# Side-chain changes in a minibinder against a DUF934 domain-containing protein

Target, a DUF934 domain-containing protein: MSVIVTDKGFAADDWPGAIASLEALEDGAEAVDLTNTDDPARLGNRLEQLGLIRIAFPSFSDGRGFTLAKRLRRMGYRGRLRAHGPLIADQYAMARRSGFDEVEIPDDLAARQPEDQWLFRADWQNHDYQSQLKR

Starting binder, 69 residues: SEEETRREFIELFKKKYKKYGFSDEELEKRAINFMLDYTGSPKDAYEMAKDFNEEDMKALVRLEKLKRQ

The target site includes a loop from Phe60 to Ser61 and Asp62, a helical stretch carrying Gly63, Arg64, Phe66, Thr67 and Lys70, and another carrying Asp90, Gln91, Met94 and Arg97. The binder faces it mainly with helices 2, 3 and 4. All structures and binding effects described here are computed rather than measured.

## Trial 1: E47I + A59G

Modeling suggests that, with E47I + A59G, the binder loses affinity for the target. In the starting design, Glu47 in helix 3 only grazes target Lys70, and Ala59 in helix 4 rests against target Asp90. The variant cannot be placed reliably, so its contacts are unknown. Glycine may loosen helix 4, but the two changes are not tested separately.

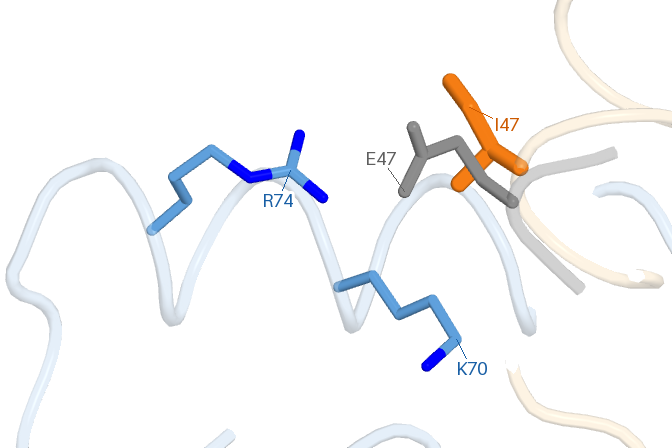
E47I near target Lys70 and Arg74, with the old side chain in gray, the new one in orange and target residues in blue. The close-ups each come from a single predicted structure, whose polar contacts are dashed; the text counts only contacts that most of the models share.

## Trial 2: Y38F + A49V + E55V + D56E

Introducing Y38F + A49V + E55V + D56E greatly raises predicted affinity, and the variant becomes the running best. Phe38 in helix 2 gives up tyrosine's hydrogen bond to target Gln91 and gains contact with Met94. It still lies against target Ser61, Asp62, Gly63 and Phe66, with backbone hydrogen bonds to Gly63 and Arg64.

In helix 4, the longer Glu56 keeps the contact with target Met94 and the salt bridge to Arg97, and now also packs along that arginine. Position 55 moves from target Trp124 to Ala93, binder Asn53 reaches target His127, and Val49 makes no lasting contact. Closer packing around Met94 and Arg97 may explain the gain, though no single change can be credited.

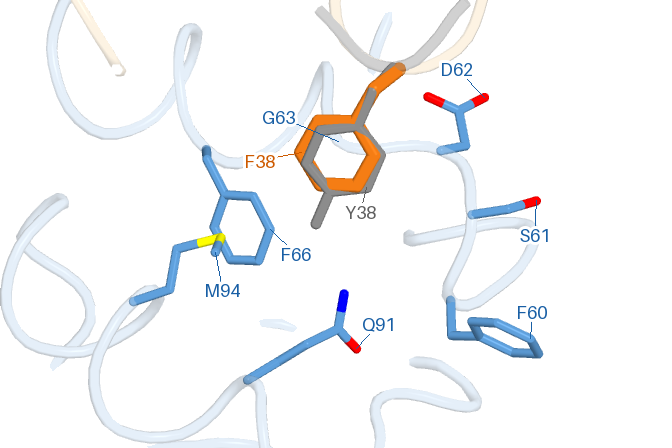
Y38F among target Ser61, Phe66, Gln91 and Met94.

## Trial 3: L63I

With L63I, predicted binding improves, and the change is carried forward. This helix 4 residue stays against target Phe60 and Gln91 while exchanging Ile88 for Ser61, and binder Asn53 leaves target His127. Isoleucine branches closer to the backbone, which may fit the target loop better in this version of the binder.

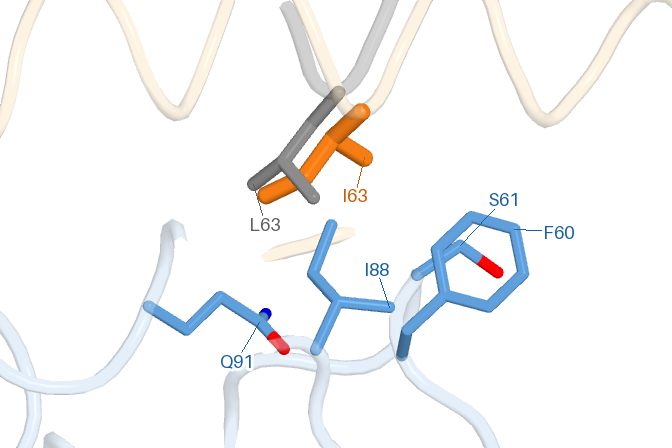
L63I beside target Phe60, Ser61, Ile88 and Gln91.

## Trial 4: D37S + F38I

Carrying D37S + F38I, the binder is predicted to interact far more weakly than the running best. Asp37 only brushes target Ser61, whereas Phe38 spans the surface from that residue to Phe66 and Met94. No dependable bound structure emerges for the variant. Loss of the flat ring is the likelier cause, since isoleucine is hydrophobic but very differently shaped.

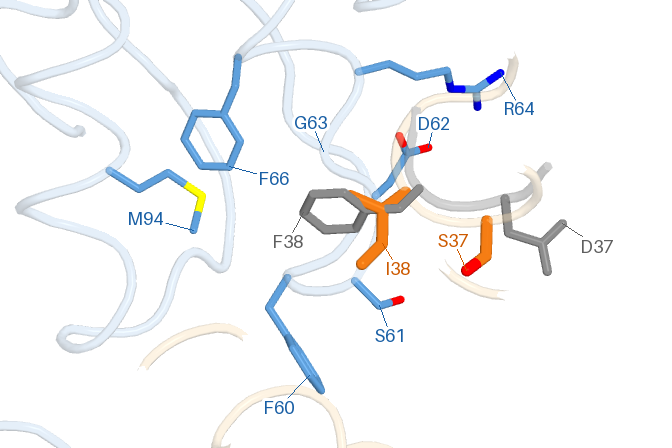
D37S + F38I near target Ser61, Gly63, Phe66 and Met94.

## Trial 5: E56D + R62K

Given E56D + R62K, the binder is expected to bind worse. Both salt bridges survive, Asp56 with target Arg97 and Lys62 in helix 4 with target Asp90, but the shorter Asp56 loses target Met94. New contacts elsewhere, including a salt bridge from binder Asp51 to target Lys70, do not compensate. Conserving charge alone appears insufficient.

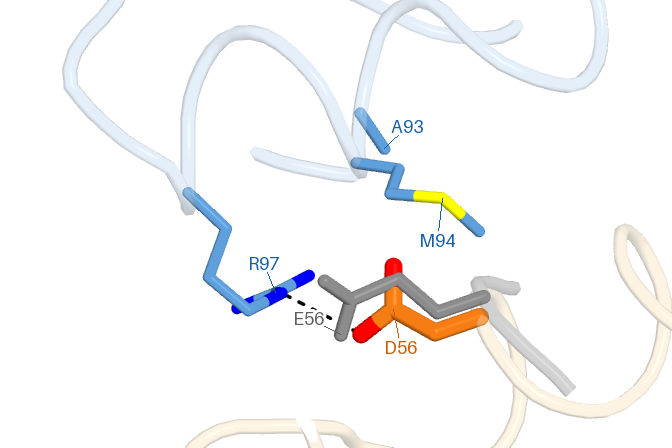
E56D beside target Ala93, Met94 and Arg97.

## Trial 6: E56Q + R62K

Between the running best and the E56Q + R62K variant, the better predicted binder is the running best. Gln56 still reaches target Met94 and Arg97, but its neutral amide offers a hydrogen bond in place of the salt bridge. Lys62 stays paired with target Asp90 and adds contact with Ile88. The lost charge is a plausible cause, although R62K may also contribute.

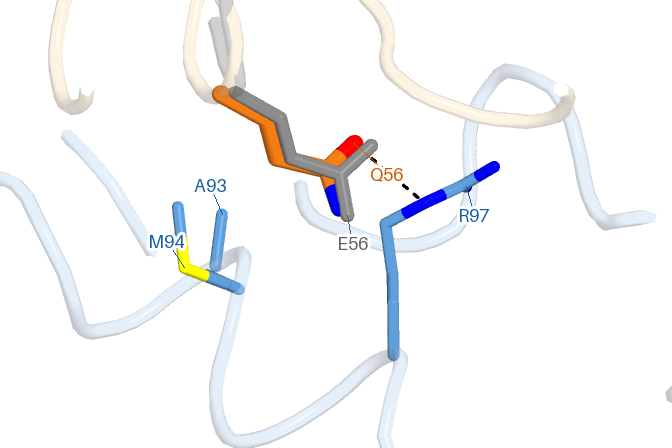
E56Q beside target Ala93, Met94 and Arg97.

## Trial 7: D44Q + N53E + R62N + K67F

Modeling suggests that D44Q + N53E + R62N + K67F costs the binder much of its affinity. Gln44 in helix 3 adds a hydrogen bond to target Thr67, and Glu53 in the following loop forms a salt bridge with target Arg97. Phe67 meets target Phe60 and Ser61, as the lysine does. Asn62 trades the salt bridge to target Asp90 for a hydrogen bond, and binder Ile63 loses target Ser61. Leaving Asp90 without its charged partner may outweigh the gains, but that effect is not isolated.

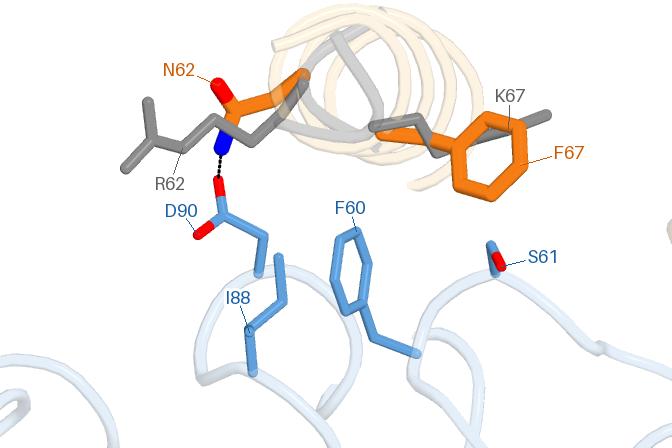
R62N + K67F near target Phe60, Ser61, Ile88 and Asp90.

## Trial 8: L36F + M48Q

Introducing L36F + M48Q leaves predicted affinity about the same, and the running best stays. Position 36 has no persistent target contact with either side chain. In helix 3, position 48 exchanges packing against target Phe66 for hydrogen bonds to Thr67 and the Gly63 backbone. The polar gain may offset the nonpolar loss.

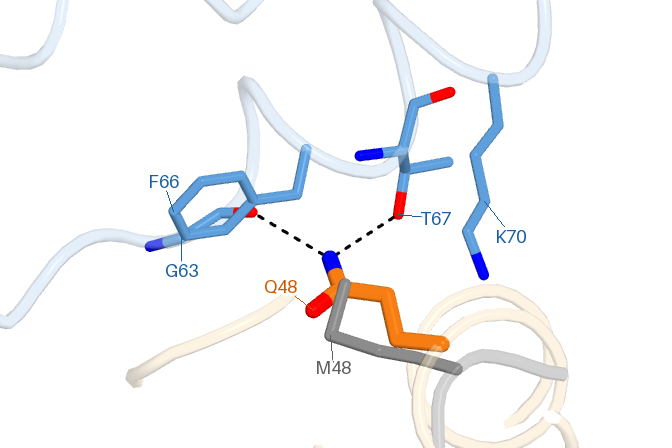
M48Q beside target Gly63, Phe66, Thr67 and Lys70.

## Trial 9: E56D

With E56D alone, computed binding worsens. Asp56 keeps the salt bridge to target Arg97 and contact with Met94, but no longer packs along the arginine. Added contacts from binder Met48 and Asp51 do not make up the difference. As in trial 5, aspartate packs against only one of these two target residues, suggesting that glutamate's extra methylene lets it span both.

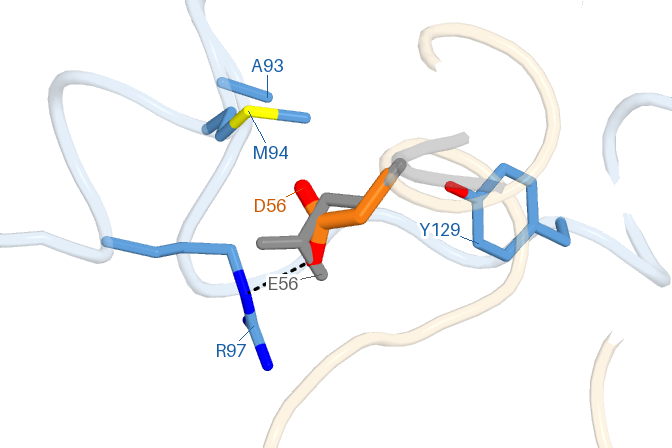
E56D with target Ala93, Met94, Arg97 and Tyr129.

## Trial 10: L36M + D37N + F52Y + R62A

Carrying L36M + D37N + F52Y + R62A, the binder has a far weaker modelled interaction than the running best. Positions 36 and 37 are peripheral beforehand, while Phe52 lies against target Met94 and Arg62 pairs with target Asp90. The variant's placement is too uncertain to assign contacts. Alanine cannot form that salt bridge, and a hydroxyl may suit Met94 poorly, so either could contribute.

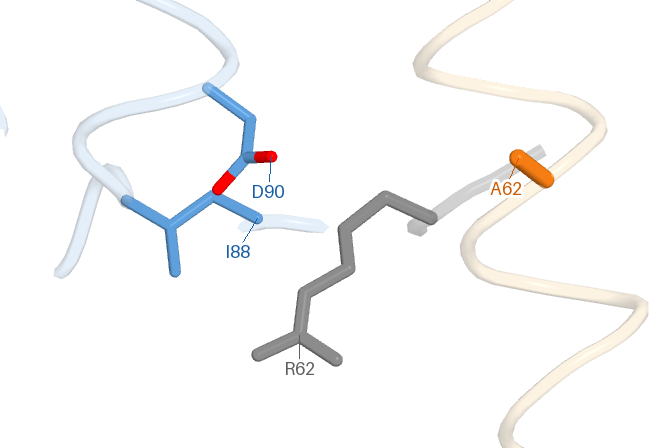
R62A near target Ile88 and Asp90, with the variant laid onto the earlier design's pose.

## Trial 11: D44S + L66D

Given D44S + L66D, the binder is expected to bind far worse. The small Ser44 scarcely reaches target Thr67, against which Asp44 rests. Leu66 in helix 4 covers target Phe60 and Ile88, whereas Asp66 retains only Phe60. Placing a carboxylate against this hydrophobic patch is probably costly, because it sheds water without gaining a partner.

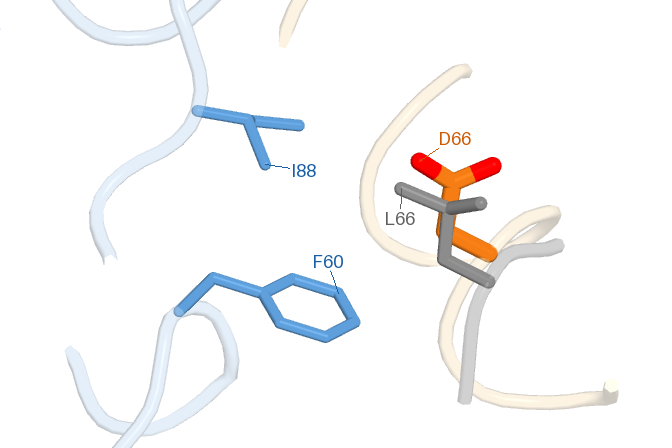
L66D beside target Phe60 and Ile88.

## Trial 12: F38L + N53Q

Between the running best and the F38L + N53Q variant, predictions strongly favor the running best. Leu38 loses all the packing of the ring and keeps only the backbone hydrogen bond to target Arg64. Gln53 gains packing against target Arg97 and His127, which points to position 38 as the likely source of the loss.

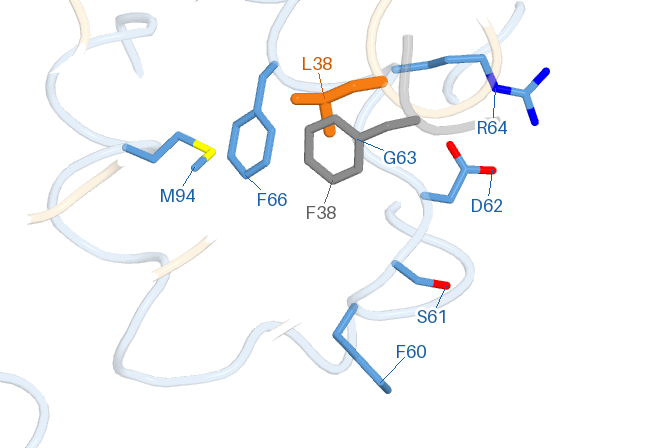
F38L among target Ser61, Gly63, Arg64, Phe66 and Met94.

## Trial 13: Y17F + N33E

Modeling suggests that, with Y17F + N33E, the binder gains affinity, and both changes are carried forward. Neither position 17 in helix 1 nor position 33 in helix 2 consistently touches the target, before or after. The contacts do not explain this gain.

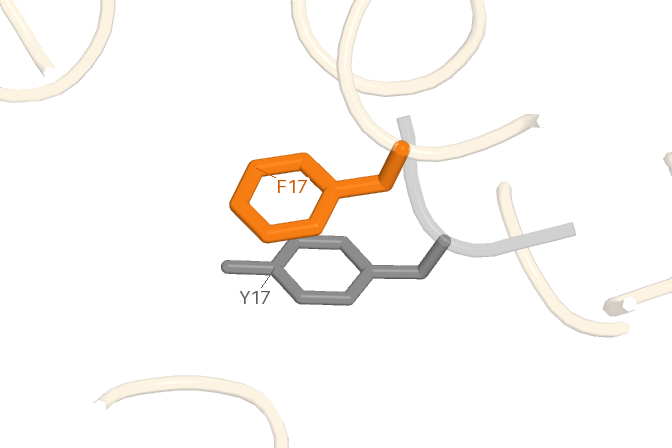
Y17F, with no target residue close enough to be drawn.

## Trial 14: L36Q

Introducing L36Q roughly preserves predicted affinity, and the change is not kept. In the running best, Leu36 has a backbone hydrogen bond to target Arg64, which Gln36 only skims. Together with trial 8, this suggests a tolerant position at the edge of the interface.

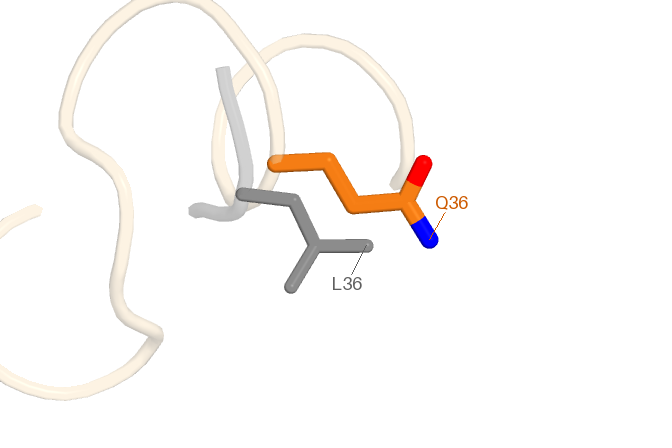
L36Q, with no target residue near enough to appear.

## Trial 15: A31L + I63L

With A31L + I63L, predicted binding improves, and the variant becomes the running best. Position 31 in helix 2 remains outside the interface. Leu63 returns from target Ser61 to Ile88, keeping Phe60 and Gln91. Binder Asp51 gains a salt bridge to target Lys70, while binder Asp37 loses a backbone hydrogen bond to target Arg64. Since trial 3 favors isoleucine at 63, the gain may come from Leu31 supporting the fold, or the preference at 63 may depend on the surrounding sequence.

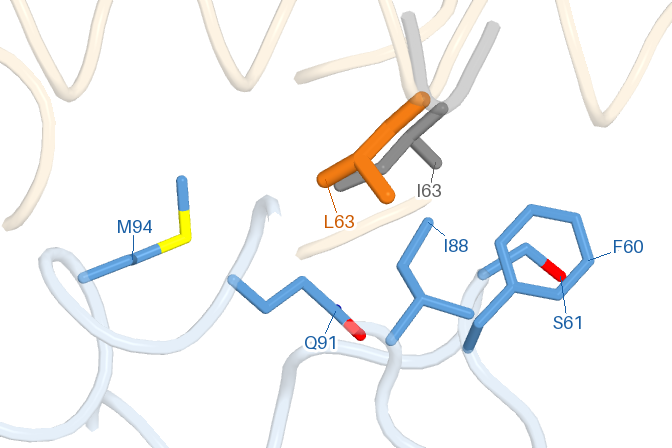
I63L among target Phe60, Ser61, Ile88, Gln91 and Met94.

## Trial 16: F38H + M48V

Carrying F38H + M48V, the binder is predicted to hold the target far more weakly than the running best does. His38 still lies along target Ser61 to Gly63 and adds a hydrogen bond to the Ser61 backbone, but loses Phe66, Met94 and the bond to Arg64. The shorter Val48 also loses Met94, and binder Asp51 and Asn53 release target Arg97. A smaller, polar ring seems a poor match for this nonpolar surface, though valine may share the cost.

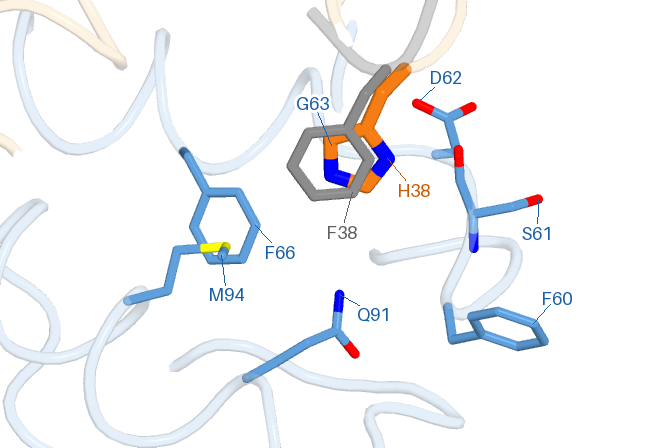
F38H among target Ser61, Gly63, Phe66 and Met94.

## Trial 17: F38A + V55P + E56D + L63I

Given F38A + V55P + E56D + L63I, the binder is expected to bind far worse. It shifts on the target, and Ala38 retains only a backbone hydrogen bond to target Gly63. Pro55 meets target Trp124, Asp56 stays paired with target Arg97 but stops packing along it, and Ile63 exchanges target Ile88 for Ser61. Removal of the ring probably dominates, compounded by the shorter acid at 56.

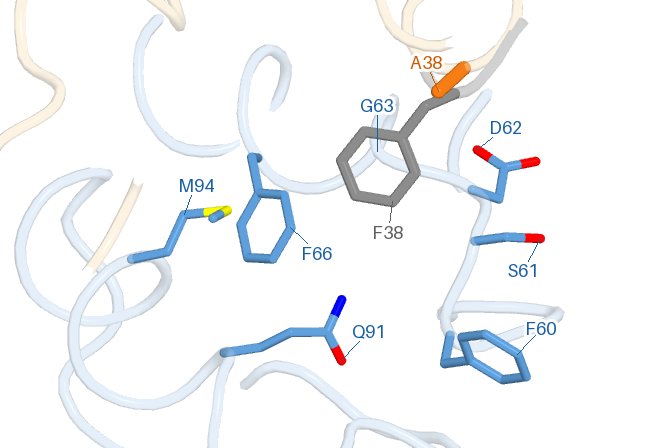
F38A among target Ser61, Gly63, Phe66 and Met94.

## The final design and what the target favors

The best design comes from trial 15 and is predicted to bind far better than the start, from which it differs by Y17F + A31L + N33E + Y38F + A49V + E55V + D56E.

Final binder: SEEETRREFIELFKKKFKKYGFSDEELEKRLIEFMLDFTGSPKDAYEMVKDFNEVEMKALVRLEKLKRQ

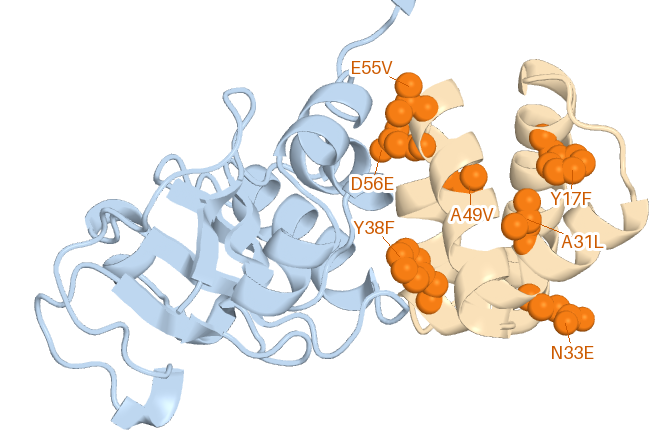
The final complex, with the target in pale blue, the binder in pale orange and side chains that differ from the start as orange spheres.

The predictions favor phenylalanine at binder position 38, with its ring reaching from the target loop to Phe66 and Met94 and its backbone bonded to Gly63 and Arg64. Binder Met48 and Phe52 extend that nonpolar contact. Position 56 does best with glutamate, which has both the length and the charge for target Met94 and Arg97. Arginine is favored at 62, against target Asp90, although their salt bridge is not evident in the final model and its replacements all come with other changes. Target Phe60 and Ile88 suit aliphatic partners: leucine or isoleucine at binder position 63, and leucine at 66. Binder Asp44, Asp51 and Lys67 add contacts with target Thr67, Lys70 and the Phe60 loop, respectively.

The predictions argue against shortening Glu56. On the evidence of combined changes, they also disfavor neutralizing 56 or 62, placing an aliphatic residue or histidine at 38, and putting an acid at 66. Positions away from the target remain worth varying, since they can improve predicted binding without contacting it.